# Antibody variants against a DUF1799 domain, change by change

The target is a DUF1799 domain-containing protein from unclassified Pseudomonas.

Target sequence: MTRADLPEVEHEVLADAWPAFRLFEAMSTQWRVGMGGAIGLDYSAIPPTASMLGMKRKEITEAFHDLRVMEAEALLIMSESK

Starting antibody, heavy and light variable domains: VH: QVQLQESGPGLVAPSQSLSITCTVSGFLLGLGLVNWVRQPPGKGLEWLGMILGRGYTSYNSALKSRLSISKDNSKSQVFLKMNSLHTDDTARYYCARFSVLGDDYWGQGTTLTVSS VL: DIVLTQSPASLSASVGETVTITCRASGNVDNYLAWYQQKQGKSPQLLVYYVSNLADGVPSRFSGSGSGTQYSLKINSLQPEDFGSYYCQHFLKPPFTFGGGTKLEIK

Modelled complex:
Amino acid sequence: MTRADLPEVEHEVLADAWPAFRLFEAMSTQWRVGMGGAIGLDYSAIPPTASMLGMKRKEITEAFHDLRVMEAEALLIMSESK
Amino acid sequence: QVQLQESGPGLVAPSQSLSITCTVSGFLLGLGLVNWVRQPPGKGLEWLGMILGRGYTSYNSALKSRLSISKDNSKSQVFLKMNSLHTDDTARYYCARFSVLGDDYWGQGTTLTVSS
Amino acid sequence: DIVLTQSPASLSASVGETVTITCRASGNVDNYLAWYQQKQGKSPQLLVYYVSNLADGVPSRFSGSGSGTQYSLKINSLQPEDFGSYYCQHFLKPPFTFGGGTKLEIK
């Protein structure tokens, strides 16, 4: 197993996505919910949440794509966990 | 409520491998971050690595060639593996969830002794 | 990797005194810094996060301050239950390294 290579590659990728993960985690109470469970994040909560984390507007914009990826994966995980 | 609990072998011979399991409850692994931290007797805390919900990992640079962190979301378990153990790896091993928002959840830790 | 250097490594102080522990980062951590207390035989417990926010249940005699690469934990009116070890940790980006620790003894 080539774990030595994986940590550096994963660390660099994770470091680029780390601001998006901080925002995603802070948004944990901001899911829109329907009859079958979560539908998606409430994007109107992004600016105030990011502001509390000290994120600048440019950082929020750059993080948004990764946030949407994390949202999609979370919805899948939640649906698989019932 | 978030809880974490470590389980491991307790005693392992040098040059063998370690496997410690962290069982979590109160959050889904796919949505969260789990860290591994160790503390040798009488010494400070050493961050070992982490795993993020998508399976991304990051490791302590000095130990990365010997460490592997993985998870099983369906069992709510995170696994720490370490190869080529030395007596210097004797420590209490913790899994923990901590965040910039002030989350602070630690397991009780499990002691590993590496001895002949 | 960002290295956190704590000082002092050990400290002895009397009940009622005020003490300050410092944490210097090898690079700017943008205020993503936390402080932990660890009592003998126990898991670490969060005291302060994001420089200056007290964790739930932490007495107001604890305070954190700093910015950039220089951070401090201050304990006013030291109490007997405050003895133990103290660690800083950063959360700017992985690896999330700890400081070397400060052992506080009450005399």

Structures and binding outcomes here are all computed, by modelling each complex and scoring its interface; nothing was measured in a lab. Antibody residues are numbered sequentially along each chain.

## 1. Heavy G53L

Heavy Gly53 sits in CDR-H2 and, with no side chain to offer, makes no lasting contact with the target. This variant puts a leucine there and changes nothing else.

If G53L goes ahead, the parent is predicted to be outperformed as a binder of the target. The change is kept. Leu53 now rests against target Phe24, Met70 and Glu73, and neighboring heavy Met50 reaches target Trp18. The likely reason is simple: a nonpolar side chain fills a place where there was none, beside largely nonpolar target residues.

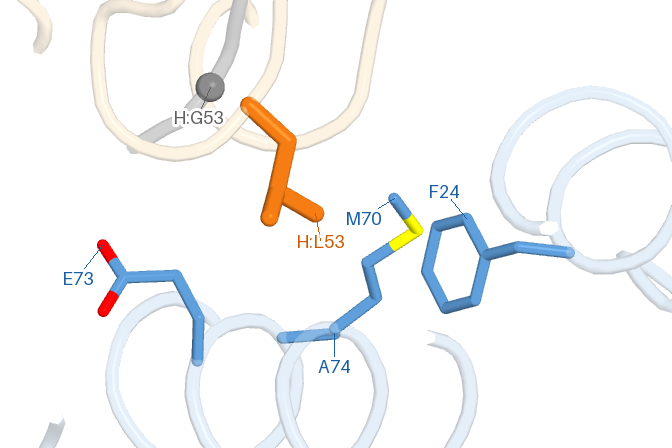
Close-up of heavy G53L with target Phe24, Met70, Glu73 and Ala74; the old side chain is gray, the new one orange and the target's residues blue. Here and below, any dashes link polar atoms that lie close in one sampled model; a bond that most other predictions lack is treated as absent in the text.

## 2. Heavy L28I/L33E/Y59L/S99E

Four heavy-chain changes come together. In CDR-H1, Leu28 touches target Ser81 and Leu33 lies against target Trp18 and Phe21. Tyr59 in CDR-H2 grazes target Glu12, and Ser99 in CDR-H3 grazes target Glu25.

On this prediction, the four changes would make binding no different, so the parent stays. Ile28 and Leu59 lose their target contacts. Glu33 keeps Phe21 but comes close to target Glu25, an acid near an acid, which should be unfavorable. The contacts don't show what offsets these losses.

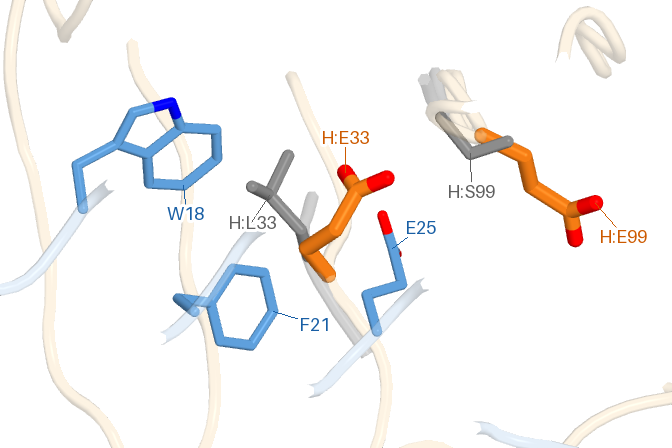
Close-up of heavy L33E and S99E with target Trp18, Phe21 and Glu25.

## 3. Heavy F98Y, light L92Y

One change falls in each chain. Heavy Phe98, in CDR-H3, only brushes target Glu25. Light Leu92, in CDR-L3, uses its backbone to hydrogen-bond target Trp18 and Arg22.

Under F98Y and L92Y, predicted affinity for the target goes up, and both changes carry forward. Light Tyr92 keeps the same backbone hydrogen bonds, while heavy Tyr98 now grazes Trp18 instead of Glu25. These contacts are too similar to explain the gain, and the pair doesn't show which tyrosine matters.

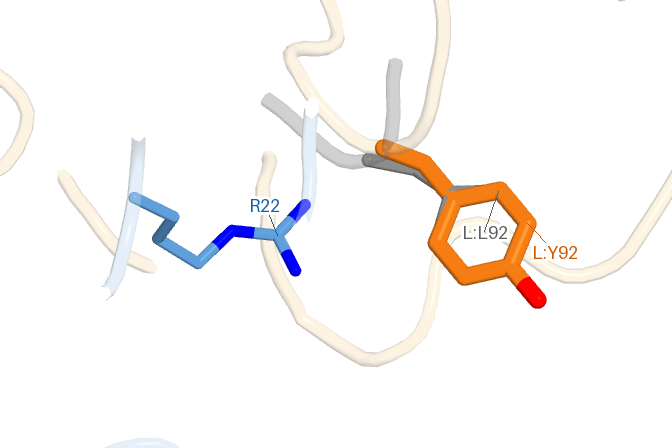
Close-up of light L92Y with target Arg22.

## 4. Heavy L52I

Heavy Leu52, in CDR-H2, sits against target Leu14 and Phe21. The variant swaps it for isoleucine, a side chain of the same size and polarity but a different shape.

The expected effect of L52I on target engagement is nil: it is comparable to the parent, which stays. Ile52 holds Phe21 but lets go of Leu14, and the modelled complex settles a little differently. Heavy Leu53 and Arg54 pick up target Ile77, while heavy Met50 loses Leu14. Gains and losses plausibly cancel.

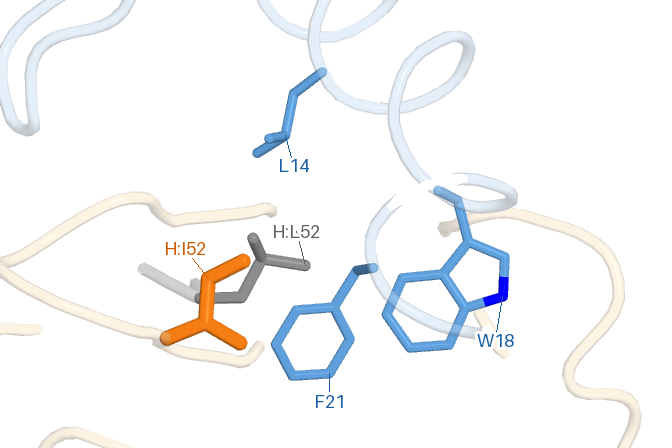
Close-up of heavy L52I with target Leu14, Trp18 and Phe21.

## 5. Heavy G30E/L33Y/S99N

Here two CDR-H1 residues and one CDR-H3 residue change. Gly30 skims target Ile77, Leu33 lies against target Trp18 and Phe21, and Ser99 skims target Glu25.

Assessed together, G30E/L33Y/S99N give a binder predicted to underperform the parent by a wide margin; none is kept. Glu30 does form a salt bridge with target Arg3, and Asn99 settles on Glu25. But Tyr33 trades Trp18 for Glu25, and heavy Met50 loses Leu14. One plausible reading is that the new charge pair doesn't repay the lost nonpolar contact, though the changes can't be separated.

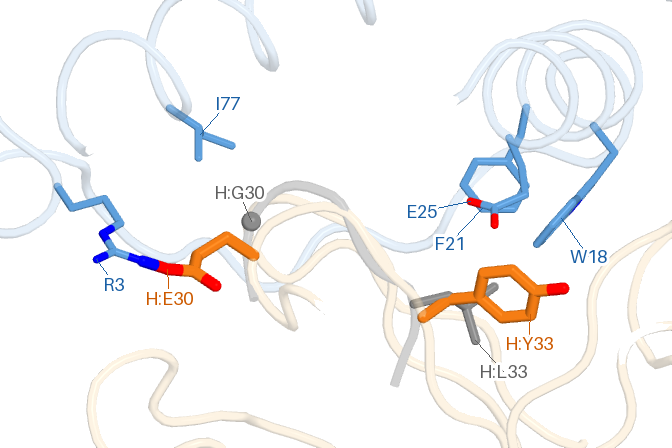
Close-up of heavy L33Y and G30E with target Arg3, Trp18, Phe21, Glu25 and Ile77.

## 6. Heavy G30A/L31I/L52I, light F91I

This variant makes three heavy changes and one light one. Gly30 skims target Ile77; Leu31, also in CDR-H1, covers target Ala74, Ile77 and Met78; Leu52 touches Leu14 and Phe21. Light Phe91, in CDR-L3, hydrogen-bonds Trp18 and Arg22 through its backbone.

G30A/L31I/L52I with light F91I in the binder: likely a better binder than the parent, by prediction, and all four carry forward. Ala30 now sits firmly on Ile77. Ile31 moves to Phe24, Ser28 and Trp31, and Ile52 spans Phe21, Phe24 and Glu25. The heavy changes all present nonpolar side chains to a largely nonpolar patch, which may be why the set works. L52I made no difference alone, so it can't be credited here.

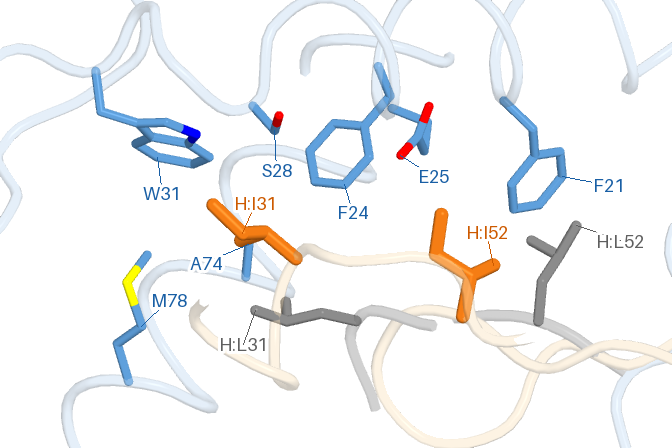
Close-up of heavy L31I and L52I with target Phe21, Phe24, Glu25, Ser28, Trp31, Ala74 and Met78.

## 7. Heavy L28V/I52F

In the new parent, heavy Leu28 lightly touches target Met78, and heavy Ile52 lies on Phe21, Phe24 and Glu25. The variant shortens the first to valine and enlarges the second to phenylalanine.

If L28V/I52F goes ahead, the parent is predicted to remain the better binder of the target. Val28 actually sits more closely on Met78, and Phe52 meets the same three residues as before. The contacts therefore don't explain the drop; the larger ring may simply fit less well.

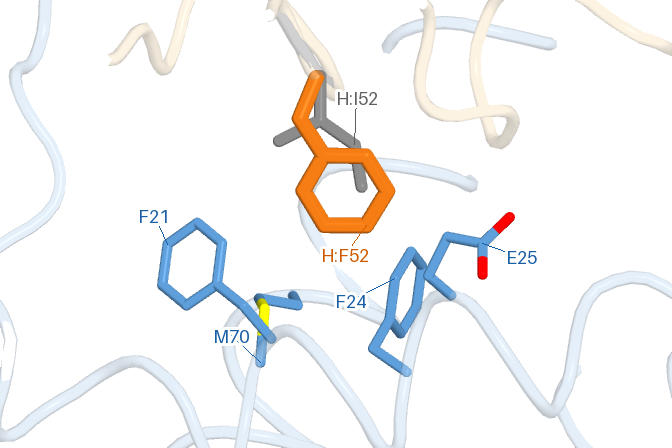
Close-up of heavy I52F with target Phe21, Phe24, Glu25 and Met70.

## 8. Heavy Y56D/V100I, light Y92G/F96Q

Heavy Tyr56, in CDR-H2, touches target His11, Val13 and Phe21 and hydrogen-bonds Glu73. Heavy Val100, in CDR-H3, meets Leu53. In light CDR-L3, Tyr92 makes backbone hydrogen bonds to Trp18 and Arg22, and Phe96 sits on Trp18.

On this prediction, the four changes would make binding much weaker, and none is kept. Asp56 loses all of Tyr56's partners and finds only Leu14. Ile100 shifts to Arg22, and both new light residues merely graze Trp18. A likely contributor is the swap of aromatic side chains for an acid near target Glu73 and for a polar group at Trp18.

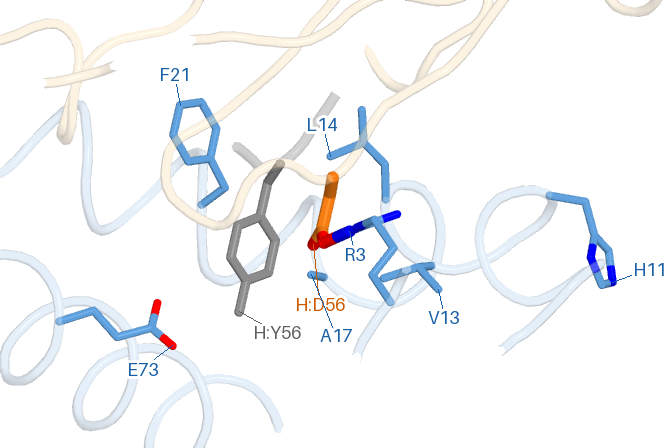
Close-up of heavy Y56D with target Arg3, His11, Val13, Leu14, Ala17, Phe21 and Glu73.

## 9. Heavy A30S, light Y32L

Heavy Ala30 rests on target Ile77. Light Tyr32, in CDR-L1, does more: it touches target Arg22 and Leu53, hydrogen-bonds Arg22, and hydrogen-bonds the backbone of Leu53.

Under A30S and Y32L, predicted affinity for the target goes down, so the parent stays. Ser30 keeps its place on Ile77. Leu32 still covers Arg22 but loses Leu53 and, having no polar group, both hydrogen bonds. That loss is the likeliest explanation, though the variant doesn't isolate it.

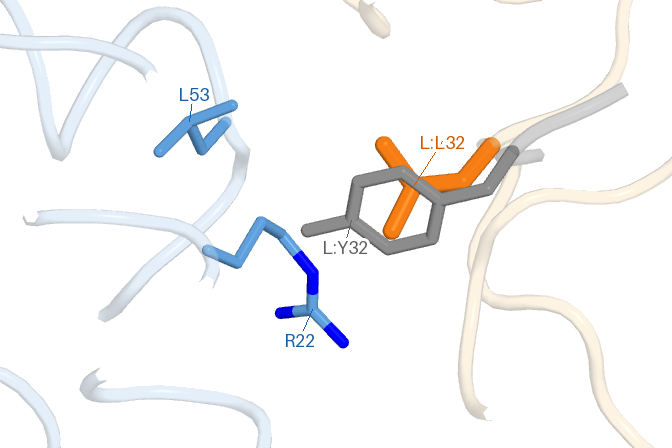
Close-up of light Y32L with target Arg22 and Leu53.

## 10. Heavy M50W/L101K, light P94I

Heavy Met50, in CDR-H2, sits on target Val13 and Trp18. Heavy Leu101, in CDR-H3, is set among Ala26, Met52 and Leu53. Light Pro94, in CDR-L3, lies against Trp18. All three change at once.

The modelled effect of these changes on target engagement is a large reduction relative to the parent, which stays. Trp50 keeps its contacts and adds Phe21, and Ile94 keeps Trp18, but Lys101 loses the target altogether. A charged side chain suits that nonpolar pocket poorly, a probable part of the cost. The salt bridge between heavy Arg54 and target Glu80 disappears too.

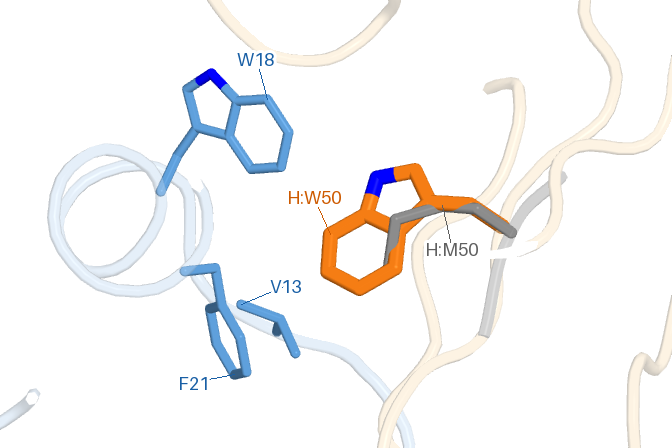
Close-up of heavy M50W with target Val13, Trp18 and Phe21.

## 11. Heavy Y56P/Y59R/L101M, light P94A

Heavy Tyr56 again starts on His11, Val13 and Phe21, with its hydrogen bond to Glu73. Heavy Tyr59 touches and hydrogen-bonds target Glu10, heavy Leu101 fills its place by Ala26, Met52 and Leu53, and light Pro94 covers Trp18.

Assessed as a set, Y56P/Y59R/L101M with P94A give a binder predicted to underperform the parent. Arg59 gains a salt bridge with target Glu12, and Ala94 holds Trp18. But Pro56 only skims His11 and Val13, and Met101 keeps just Ala26. The loss of tyrosine's ring and hydrogen bond at position 56 may weigh most.

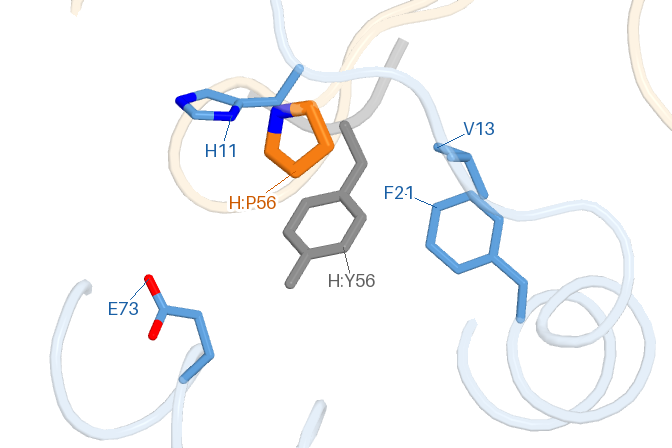
Close-up of heavy Y56P with target His11, Val13, Phe21 and Glu73.

## 12. Heavy Y59R/L101F

The same arginine appears at heavy position 59, replacing the tyrosine bound to target Glu10. This time Leu101, beside Ala26, Met52 and Leu53, becomes phenylalanine.

Y59R/L101F in the binder: likely on par with the parent, by prediction, so nothing is carried forward. Arg59 forms salt bridges with both Glu10 and Glu12, as its positive charge would suggest. Phe101 keeps all of leucine's contacts and adds Thr49. Against this, heavy Arg54 ends up near target Arg3, a like-charge approach that may offset some of the benefit.

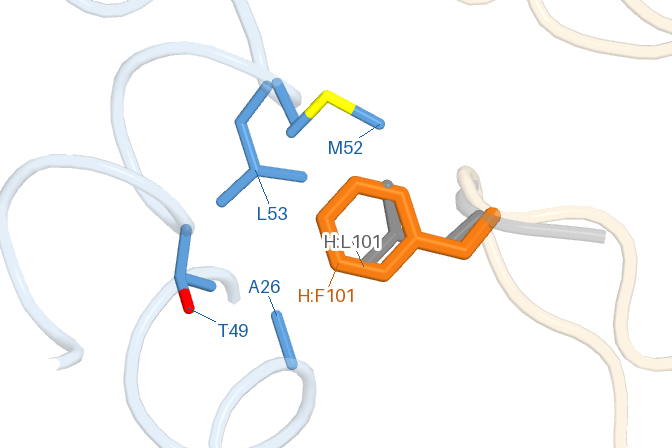
Close-up of heavy L101F with target Ala26, Thr49, Met52 and Leu53.

## 13. Heavy A30N, light I91N/F96N

Three asparagines go in together. Heavy Ala30 rests on target Ile77, light Ile91 lightly touches Trp18 and Arg22, and light Phe96 sits on Trp18.

If A30N and I91N/F96N go ahead, the parent is predicted to remain by far the better binder of the target. Asn30 gains a hydrogen bond to Ser81, and Asn91 gains several contacts with Trp18, including hydrogen bonds. Asn96, however, hardly meets Trp18, and heavy Leu33 loses it. Polar groups in place of nonpolar ones beside an aromatic residue probably cost more than the new hydrogen bonds return.

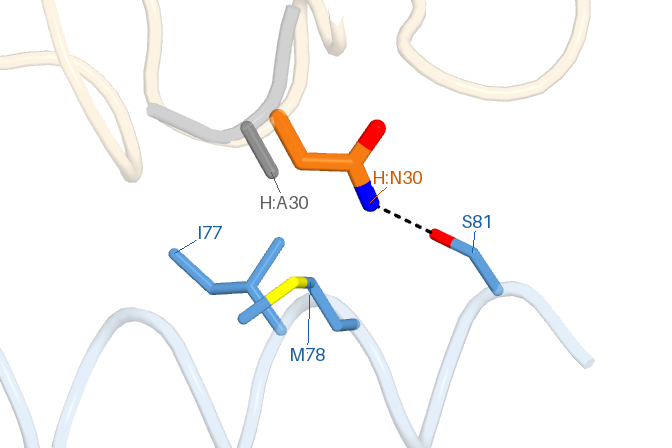
Close-up of heavy A30N with target Ile77, Met78 and Ser81.

## 14. Heavy L33N/L101G

Heavy Leu33 now lies on target Trp18 and Glu25, and heavy Leu101 fills its nonpolar site by Ala26, Met52 and Leu53. The variant makes one polar and strips the other to glycine.

On this prediction, L33N/L101G would make binding weaker, and the parent stays. Asn33 hydrogen-bonds Glu25 but gives up Trp18, and Gly101 touches nothing. Losing two nonpolar side chains from the interface is the plausible cause, with the split between them unknown.

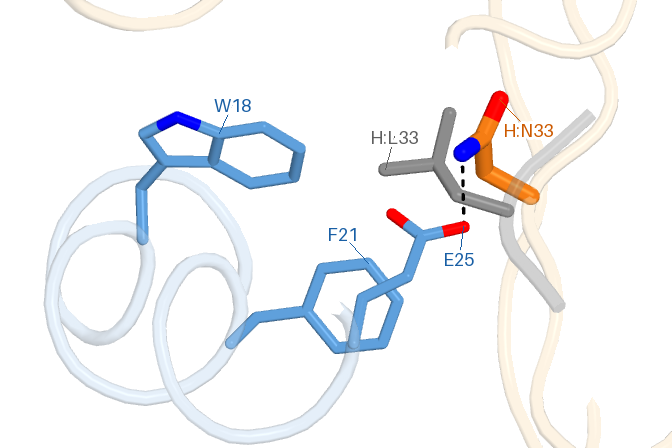
Close-up of heavy L33N with target Trp18, Phe21 and Glu25.

## 15. Heavy G55D/D104S, light F96L

Heavy Gly55, in CDR-H2, shares a backbone-to-backbone hydrogen bond with target His11. Heavy Asp104, in CDR-H3, has no target contact. Light Phe96 sits on Trp18.

Under G55D/D104S and F96L, predicted affinity for the target goes up by a large margin, and all three carry forward. Yet Asp55 and Ser104 touch nothing on the target, and Leu96 simply keeps Trp18. Nearby, heavy Met50 and Ile52 gain Leu14 and Leu53 gains Ile77, while the bonds to His11 vanish. The contacts don't account for so large a gain, nor show which change drives it.

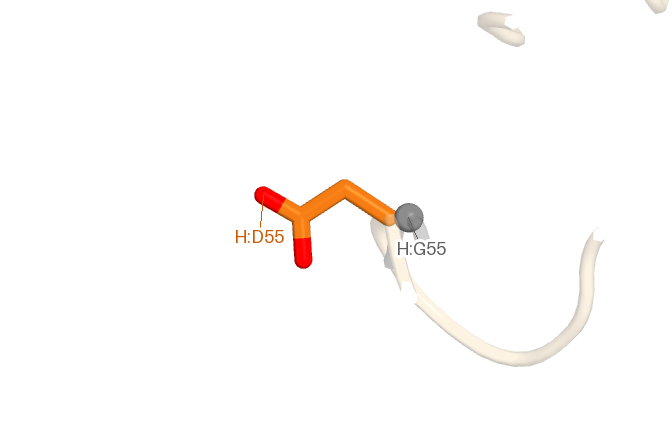
Close-up of heavy G55D, with no target residue near enough to be drawn.

## 16. Heavy G32S

Heavy Gly32, in CDR-H1, has no lasting target contact. The variant adds only serine's small side chain.

The predicted effect of G32S on target engagement is a reduction relative to the parent. Ser32 just brushes Glu25, while heavy Met50 and Ile52 lose Leu14 and heavy Ser58 loses its hydrogen bond to Glu12. With a single change, the blame is clear even if the mechanism isn't: perhaps there is little room for anything beyond glycine.

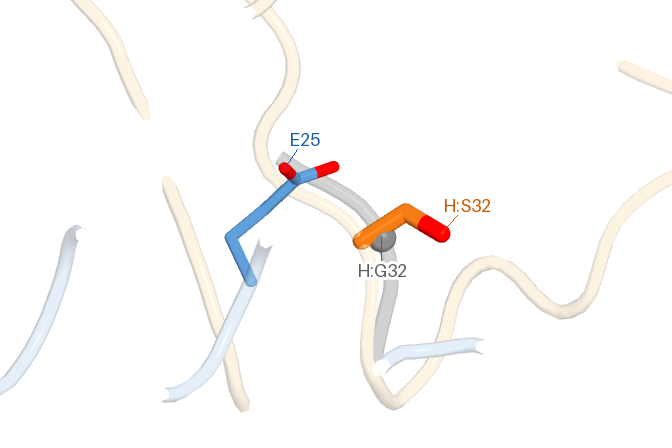
Close-up of heavy G32S with target Glu25.

## 17. Heavy G32S/R54G/S58G, light I91T

G32S returns with three companions. In CDR-H2, Arg54 lies on target Ile77 and forms a salt bridge with Glu80, while Ser58 touches Leu14 and hydrogen-bonds Glu12. Light Ile91 makes backbone hydrogen bonds to Trp18 and Arg22.

Assessed together, these changes give a binder predicted to underperform the parent. Gly54 keeps only a backbone hydrogen bond to Glu73, Gly58 just grazes Leu14, and Thr91 retains Trp18 but not Arg22. G32S was already unfavorable alone; losing arginine's charge opposite Glu80 probably adds to it.

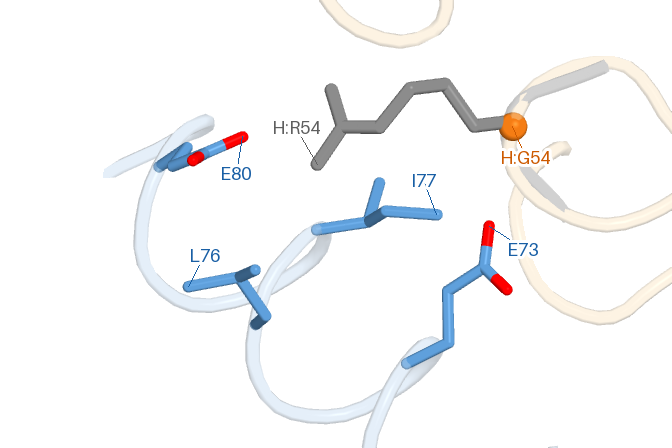
Close-up of heavy R54G with target Glu73, Leu76, Ile77 and Glu80.

## 18. Heavy L33I, light V51A

Heavy Leu33 lies on target Trp18 and Glu25. Light Val51, in CDR-L2, touches no target residue. Both changes are conservative: isoleucine for leucine, alanine for valine.

L33I with light V51A in the binder: likely a poorer binder than the parent, by prediction, so neither is kept. Ile33 meets the same residues, and Ala51 still meets none. The losses are nearby, where heavy Met50 and Ile52 leave Leu14 and Ser58 loses Glu12. Leucine's shape may suit position 33 better, but the pairing leaves that open.

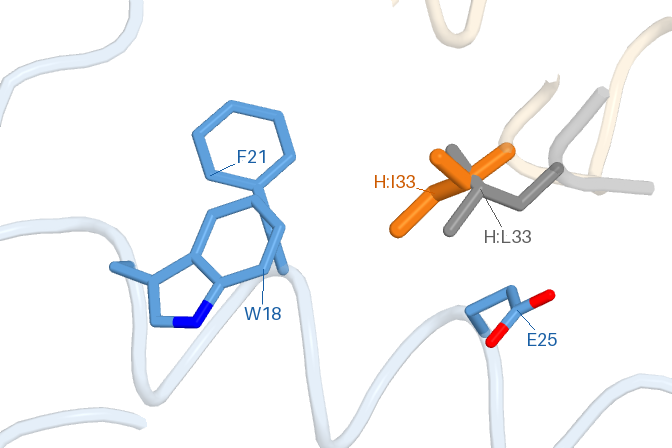
Close-up of heavy L33I with target Trp18, Phe21 and Glu25.

## The best design

The best design overall is the variant from section 15, predicted to bind far better than the starting antibody. It combines heavy G30A/L31I/L52I/G53L/G55D/F98Y/D104S with light F91I/L92Y/F96L.

Final antibody, heavy and light variable domains: VH: QVQLQESGPGLVAPSQSLSITCTVSGFLLAIGLVNWVRQPPGKGLEWLGMIILRDYTSYNSALKSRLSISKDNSKSQVFLKMNSLHTDDTARYYCARYSVLGDSYWGQGTTLTVSS VL: DIVLTQSPASLSASVGETVTITCRASGNVDNYLAWYQQKQGKSPQLLVYYVSNLADGVPSRFSGSGSGTQYSLKINSLQPEDFGSYYCQHIYKPPLTFGGGTKLEIK

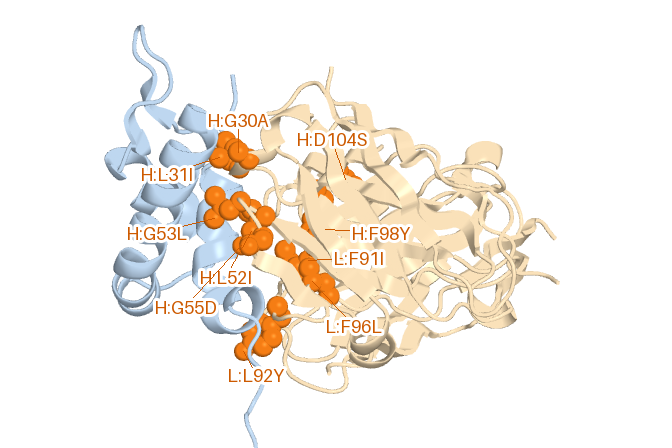
The whole final complex, with the target pale blue, the binder pale orange and the side chains that differ from the start shown as orange spheres.

## What this target wants from a binder

The predictions favor a nonpolar core ringed by a few well-placed polar contacts. In the heavy chain, positions 30, 31, 52 and 53 should carry nonpolar side chains to cover target Phe21, Phe24, Ala74 and Ile77. Leu53 has the clearest support, since it was tested alone. Position 33 is best left as leucine: no replacement improved on it, though glutamate was tolerated in one mixed variant. Position 101 favors leucine or phenylalanine beside Ala26, Met52 and Leu53; variants with lysine, glycine or methionine there all fared worse, always alongside other changes.

In the light chain, positions 94 and 96 face Trp18. Position 96 appears to want a nonpolar side chain, since both variants with a polar one fell far behind. Tyr32 is worth keeping for its hydrogen bonds to Arg22 and the backbone of Leu53.

Around the rim, the target is rich in acids. Heavy Arg54 can pair with Glu80 and heavy Tyr56 with Glu73, and the variants that removed them did worse. Arginine at position 59 finds Glu10 and Glu12 but brought no predicted gain.

What to avoid: any side chain at heavy Gly32, where serine alone was enough to do harm; polar groups in the nonpolar core; and trust in one new salt bridge or hydrogen bond to repay lost nonpolar contact. The largest gain came from changes whose contacts don't explain it, so those three are best tested separately before anyone builds a rule on them.